Biochemist: The target is a DUF3574 domain-containing protein from Streptomyces, possibly just one domain of it.

Target sequence: MLFGTIRPNGGPLVTEREFRAFVDEFITPRFLDGLTVEDAYGQYRDAHGTIERERSYKVSLLYPNSQAGPNDPKIEKVRKVYLKRFDQESVARVDDRARVDF

Starting minibinder: DEINFSLNFSESFEEQLKKLYEALKGGKILSLSREDMKQALKLLAERFGFNFSEAAKYLFGSKNPVRVTILTRDYTYVFINDNGRFTLYHYPN

Here is the predicted structure of the unmutated complex.
């Protein structure tokens, strides 16, 4: 999951403290087998030719395919809560397959 | 009901975005080239403020298949790369 930090109405950025509190309250209790949190910084030339600078938080979950169904509504709940609580316009989600030896 | 879709990169941001929205209407599934998919992702990232660079890293990376979903207020946009076959659709939340 990729979580933006910029509010569209000009409010303060989502701080690391605020984000960690959100993780502790909403993400960790739903995914007790573990998660990884990372800062993600990016830059790109947008469609207007302007260099955009981006900061987001990335939360990564690793689970067996059998848990994809049960985890889907949990992930969507987290995304909806973040979108509303922090006045975000979007929350990105990436689903891929990882080959992992346990 | 896959529809071949392309963007004209010489058009303005607003015109490209408008054409993308019209193409997505009614839940149509768009088939795009790699470069058109990159442009569509860029247009939506600029409109909805998600991290383009991270989303593109996964969508165009070596791992396949990959699905990137963008949850917005009114719609969820779905980008799929399945071994170089790129599709895009949206549905109302």
């Amino acid at each position: 999951m990729l979580f933006g930090t910029i509010r569209p109405n000009g409010g303060p950025l989502v701080t690391e403290r605020e984000f960690r509190a959100f993780v502790d309250e909403f993400i960790t209790p739903r995914f007790l087998d573990g998660l990884t949190v990372e800062d993600a910084y990016g830059q790109y030339r947008d469609a207007h030719g302007t260099i955009e600078r981006e900061r987001s938080y990335k939360v990564s979950l690793l689970y067996p395919n059998s848990q994809a169904g049960p985890n889907d509504p949990k992930i969507e709940k987290v995304r909806k809560v973040y979108l509303k609580r922090f006045d975000q316009e979007s929350v990105a989600r990436v689903d891929d397959r990882a080959r992992v030896d346990f | 009901d896959e529809i071949n879709f392309s963007l004209n990169f010489s058009e303005s941001f607003e015109e490209q975005l408008k054409k993308l929205y019209e193409a997505l209407k009614g839940g149509k599934i768009l088939s795009l080239s790699r470069e058109d998919m990159k442009q569509a992702l860029k247009l939506l990232a600029e409109r909805f403020g998600f991290n383009f660079s991270e989303a593109a890293k996964y969508l165009f990376g070596s791992k396949n298949p990959v699905r990137v979903t963008i949850l917005t207020r009114d719609y969820t946009y779905v980008f799929i790369n399945d071994n170089g076959r790129f599709t895009l659709y949206h549905y109302p939340n």

Where is the site?

Structural biologist: It spans the target's strands around A40–D46, E54–K58 and V91–D95, nearby loops, and a helix bearing R79, K80 and L83. Every structure and change in binding here is predicted, not measured.

Biochemist: Each step alters the best binder so far, the template. In the model, do D1S and F13Y tighten or loosen the complex?

Structural biologist: They tighten it, and both enter the template. Binder position 1 has no lasting target contact either way. Y13, in the first helix, rests against target A47 and H48 as phenylalanine did, so the contacts don't explain the gain.

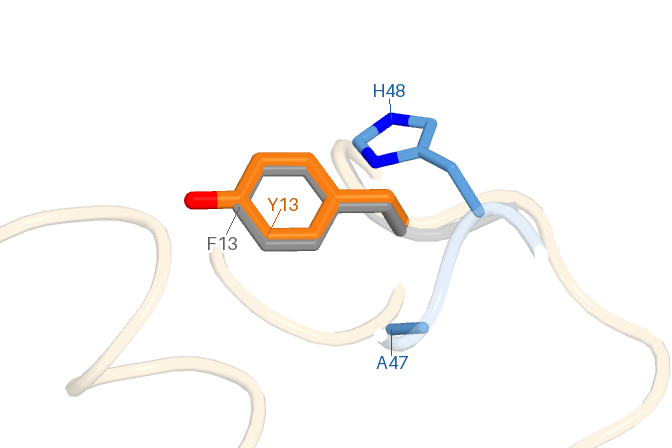
F13Y beside target A47 and H48, with the old side chain gray, the new one orange and target residues blue. These views use one predicted model apiece and draw its polar contacts as dashes; the text goes by what most predictions agree on, which may be fewer bonds.

Biochemist: I'm worried R67Q and L71F might wreck binding. Should I be?

Structural biologist: Yes, predicted binding worsens sharply. Both lie on the binder's second strand. Q67 keeps the backbone pairing with target D95 but loses the salt bridge. F71 retains leucine's contacts with target R79 and K80 and adds L83, though its ring may fit poorly.

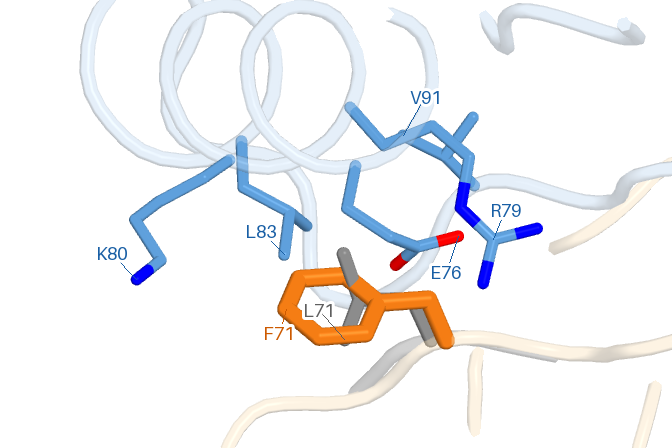
L71F among target R79, K80, L83 and V91.

Biochemist: Would E14Q and L71A compromise the binder's hold?

Structural biologist: Probably severely; the model finds no reliable placement. Binder E14 only grazes target H48, so I suspect the other swap: alanine cannot cover the hydrocarbon stems of target R79 and K80 as leucine does.

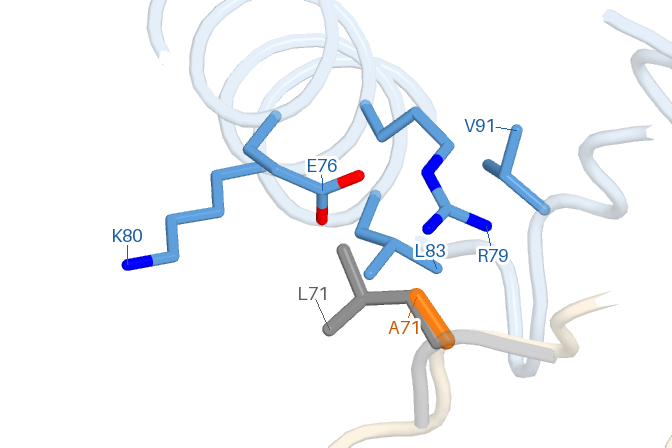
L71A with target R79, K80, L83 and V91.

Biochemist: Do N51Q and I70G make the modelled complex tighter or looser?

Structural biologist: Much looser, with no dependable binding position. The binder's loop residue N51 normally hydrogen-bonds to target S56, while I70 lies against target A92. Glutamine may overreach, and glycine removes a hydrophobic side chain and can destabilize a strand.

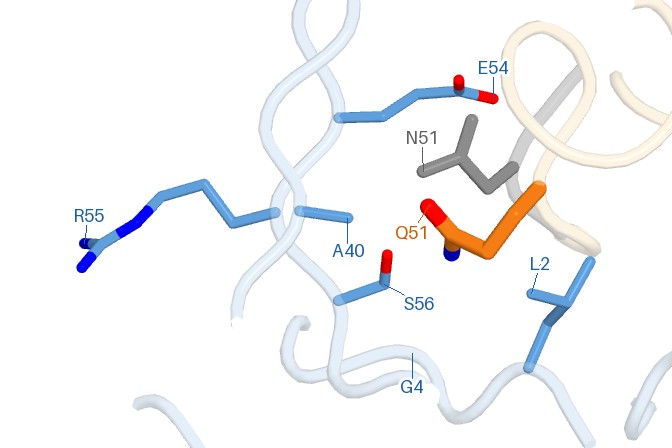
N51Q near target A40, E54 and S56.

Biochemist: Should I worry about E46T and G49H?

Structural biologist: No, they should enhance binding, and both join the template. In the binder's second helix, T46 removes a negative charge beside target D46, giving up a hydrogen bond to target H48 but keeping one to the A47 backbone. In the following loop, glycine merely brushes target S90, whereas H49 hydrogen-bonds to target E89. Either change could help.

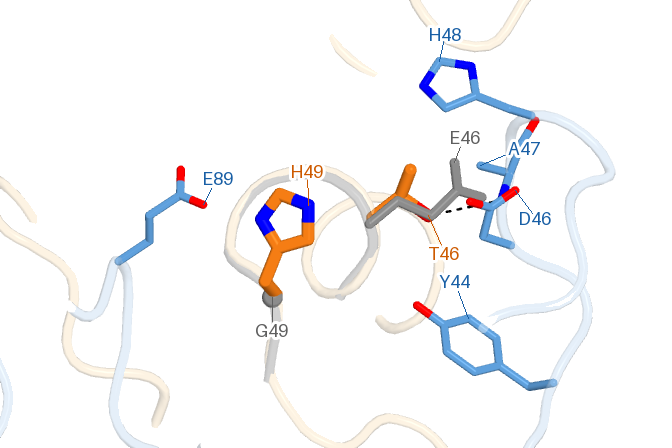
E46T and G49H with target D46, A47, H48 and E89.

Biochemist: Would E54K and L71M weaken the hold?

Structural biologist: Yes, greatly, by prediction. The binder's E54, in its third helix, forms a salt bridge with target K58. Lysine reverses that charge and bonds to target S56 instead. M71 touches more of the target helix, but binder K42 loses its bond to the target's R45 backbone. Charge reversal is a plausible culprit.

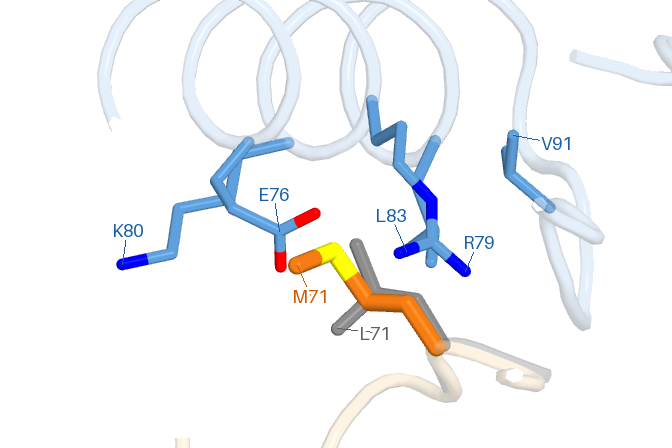
L71M against target E76, R79, K80 and L83.

Biochemist: Which way do T69V and R73K move computed binding?

Structural biologist: They loosen it. On the binder's second strand, V69 keeps the backbone bonds to target R79 and R93 but lacks threonine's hydroxyl bond to R79. Binder loop position 73 skims target L83 and E89 either way. The cause remains uncertain.

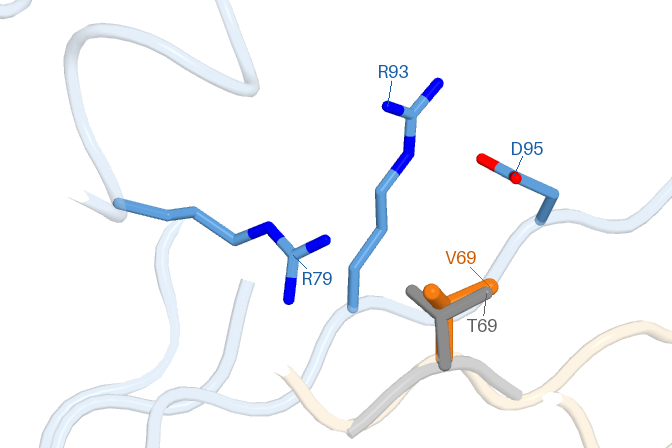
T69V beside target R79, R93 and D95.

Biochemist: Could L7F and T69S spoil binding?

Structural biologist: They seem to leave it about level, so the template stands. Binder position 7 makes no stable target contact, and serine preserves threonine's bonds to target R79 and R93. Binder K42 loses its bond to target R45 without evident cost.

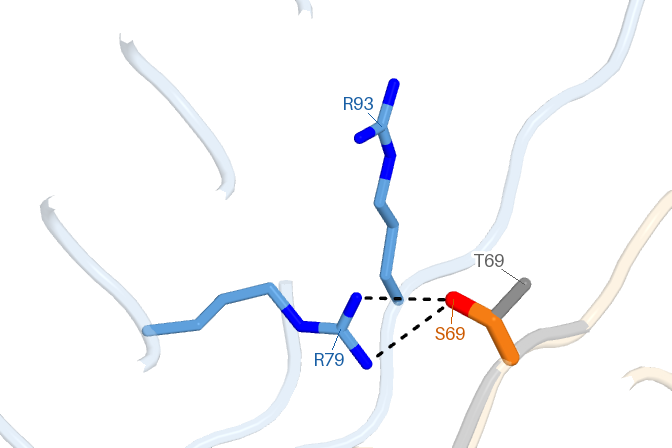
T69S with target R79 and R93.

Biochemist: Are K42D and F52H likely to compromise the hold?

Structural biologist: Yes, the predicted hold weakens. Binder D42 gains a salt bridge with target R45 but gives up lysine's contacts along Y44, D46 and A47. Binder H52 hardly reaches target Y44 and loses phenylalanine's backbone bond to target E54. Uncovering that tyrosine may outweigh the new charge pair.

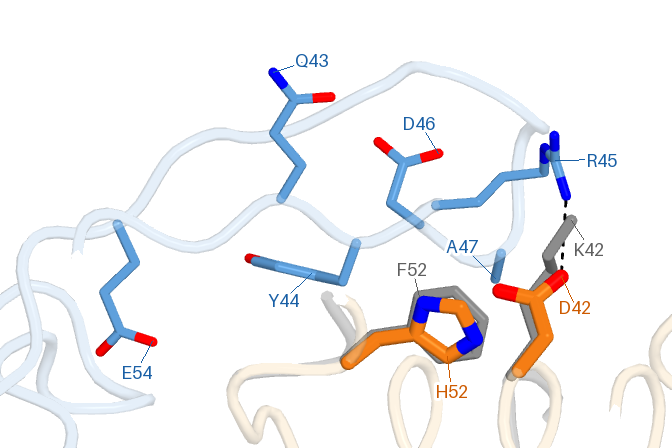
K42D and F52H around target Y44, R45, D46 and E54.

Biochemist: In the model, do F52D and L71S tighten or loosen things?

Structural biologist: They loosen the complex drastically, leaving no trustworthy arrangement. Both replace hydrophobic binder residues with small polar ones, presumably sacrificing contact with target Y44 at one spot and R79 and K80 at the other.

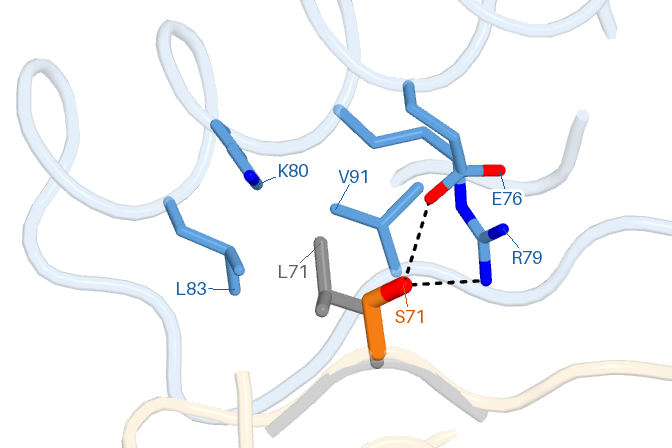
L71S near target R79, K80, L83 and V91.

Biochemist: Are K63V and T69I cause for concern?

Structural biologist: No, predicted binding hardly moves, and neither is kept. Binder V63 loses a faint loop contact with target D96 and R97. I69 drops the hydroxyl bond to target R79 but leans on R93. That bond therefore looks dispensable, at least with this added contact.

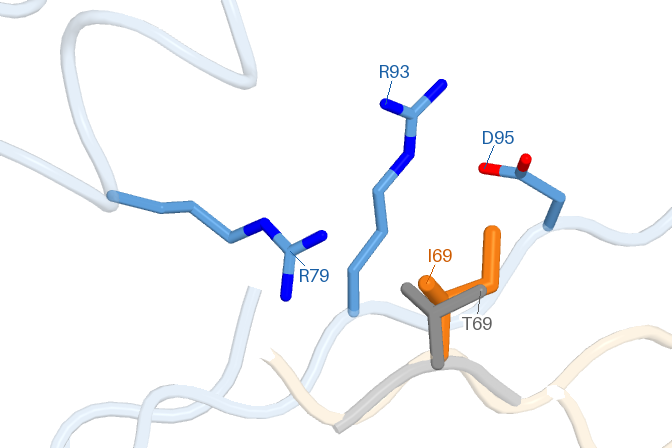
T69I beside target R79, R93 and D95.

Biochemist: Would F48Y and K63Q undermine the hold?

Structural biologist: Unlikely; it probably stays about the same, and the template is unchanged. Binder Y48 keeps the backbone bond to target S90 but loses contact with E89. Q63 settles against target D96 and bonds to the R97 backbone. These changes may cancel, or each may matter little.

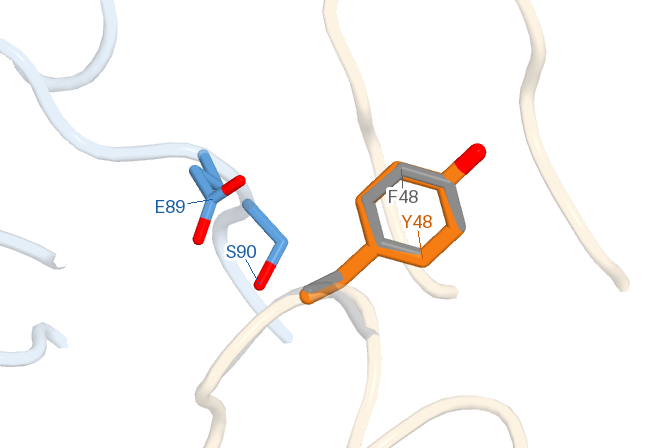
F48Y with target E89 and S90.

Biochemist: Is the modelled complex tighter or looser with H49G and N51H?

Structural biologist: Far looser. Restoring the binder's glycine removes the bond to target E89. H51 bonds to target E54, replacing asparagine's bonds to S56 and the A40 backbone, while binder K42 loses much of its contact. Both loop positions may contribute.

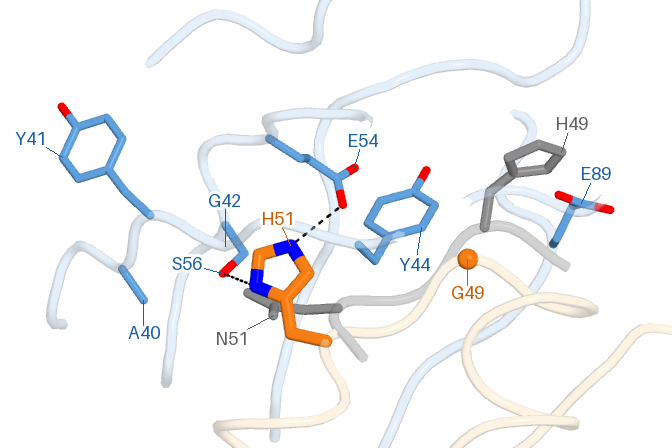
H49G and N51H among target A40, G42, E54, S56 and E89.

Biochemist: Might K63R and R67L damage binding?

Structural biologist: No, the prediction is roughly unchanged, so neither carries forward. Binder R63 gains a salt bridge to target D96, and L67 retains the backbone pairing with D95. Arginine seems optional at 67, which points toward L71F in the earlier R67Q pair, without isolating it.

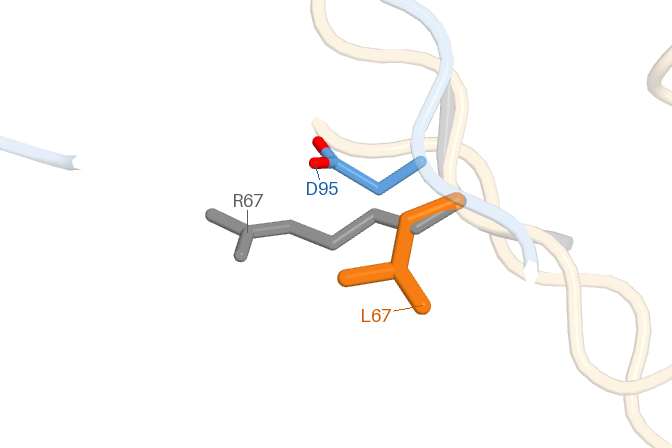
R67L next to target D95.

Biochemist: Would N51A and V66F cost the binder some hold?

Structural biologist: Yes, it is expected to slip. Binder A51 cannot make asparagine's bonds to target A40 and S56, and the salt bridge from binder E54 to target K58 disappears too. F66 sits against target D96 as valine does, so the lost polar contacts are the likelier explanation.

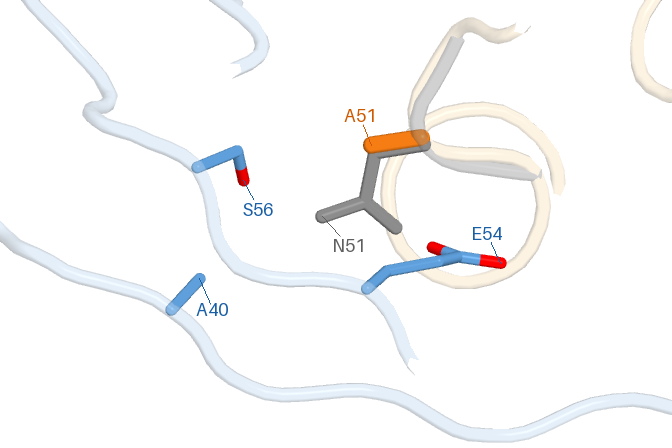
N51A with target A40, E54 and S56.

Biochemist: Do L43Y and N51Y tighten or loosen the predicted complex?

Structural biologist: They loosen it. Binder Y43 meets target A47 more fully than leucine. Y51 bonds to the target backbone at Y41 and G42, but asparagine's bonds vanish, as does binder S53's bond to target Q43. The ring may displace its neighbors.

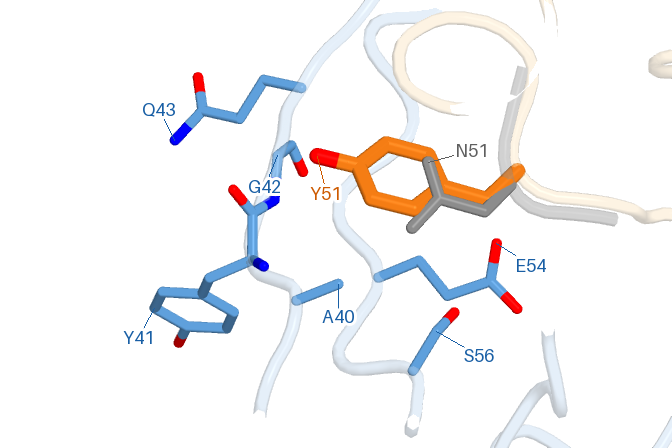
N51Y among target A40, Y41, G42, Q43, E54 and S56.

Biochemist: Which design comes out best?

Structural biologist: The template carrying D1S, F13Y, E46T and G49H. It is predicted to bind far better than the start, with a confidently modelled interface.

Final sequence: SEINFSLNFSESYEEQLKKLYEALKGGKILSLSREDMKQALKLLATRFHFNFSEAAKYLFGSKNPVRVTILTRDYTYVFINDNGRFTLYHYPN

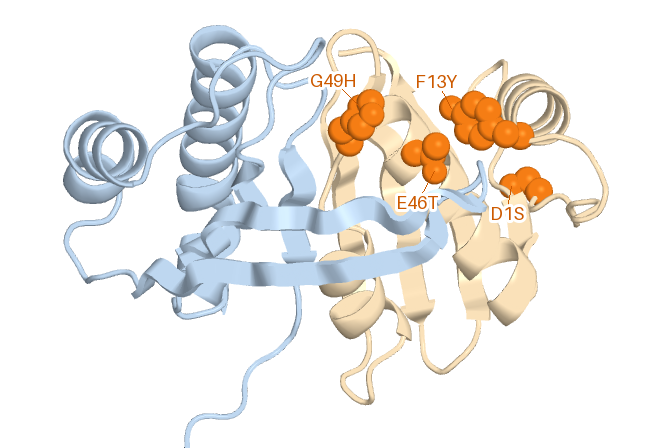
The final complex, with the target pale blue, the binder pale orange and side chains differing from the start as orange spheres.

Biochemist: What does this target want from a binder?

Structural biologist: Swaps always come in pairs here, so individual preferences are inferences. The predictions favor a binder strand pairing through positions 67, 69 and 71 with target D95, R93 and V91, with hydrophobic I70 against target A92 and L71 against the target helix. They also favor binder N51 bonding to target A40 and S56, aromatic F52 and long K42 against target Y44, and acidic E54 facing target K58. The improvements place binder Y13 and neutral T46 by the target's D46–H48 stretch, and hydrogen-bonding H49 by target E89.

Binder positions 63 and 67 appear tolerant, and 69 can accept serine or isoleucine. Avoid replacing binder N51 or L71, since every design doing so fares worse in the model, even with added contacts. Be wary, too, of glycine at binder position 70, polar residues at 52, acids at 42 or 46, and positive charge at 54.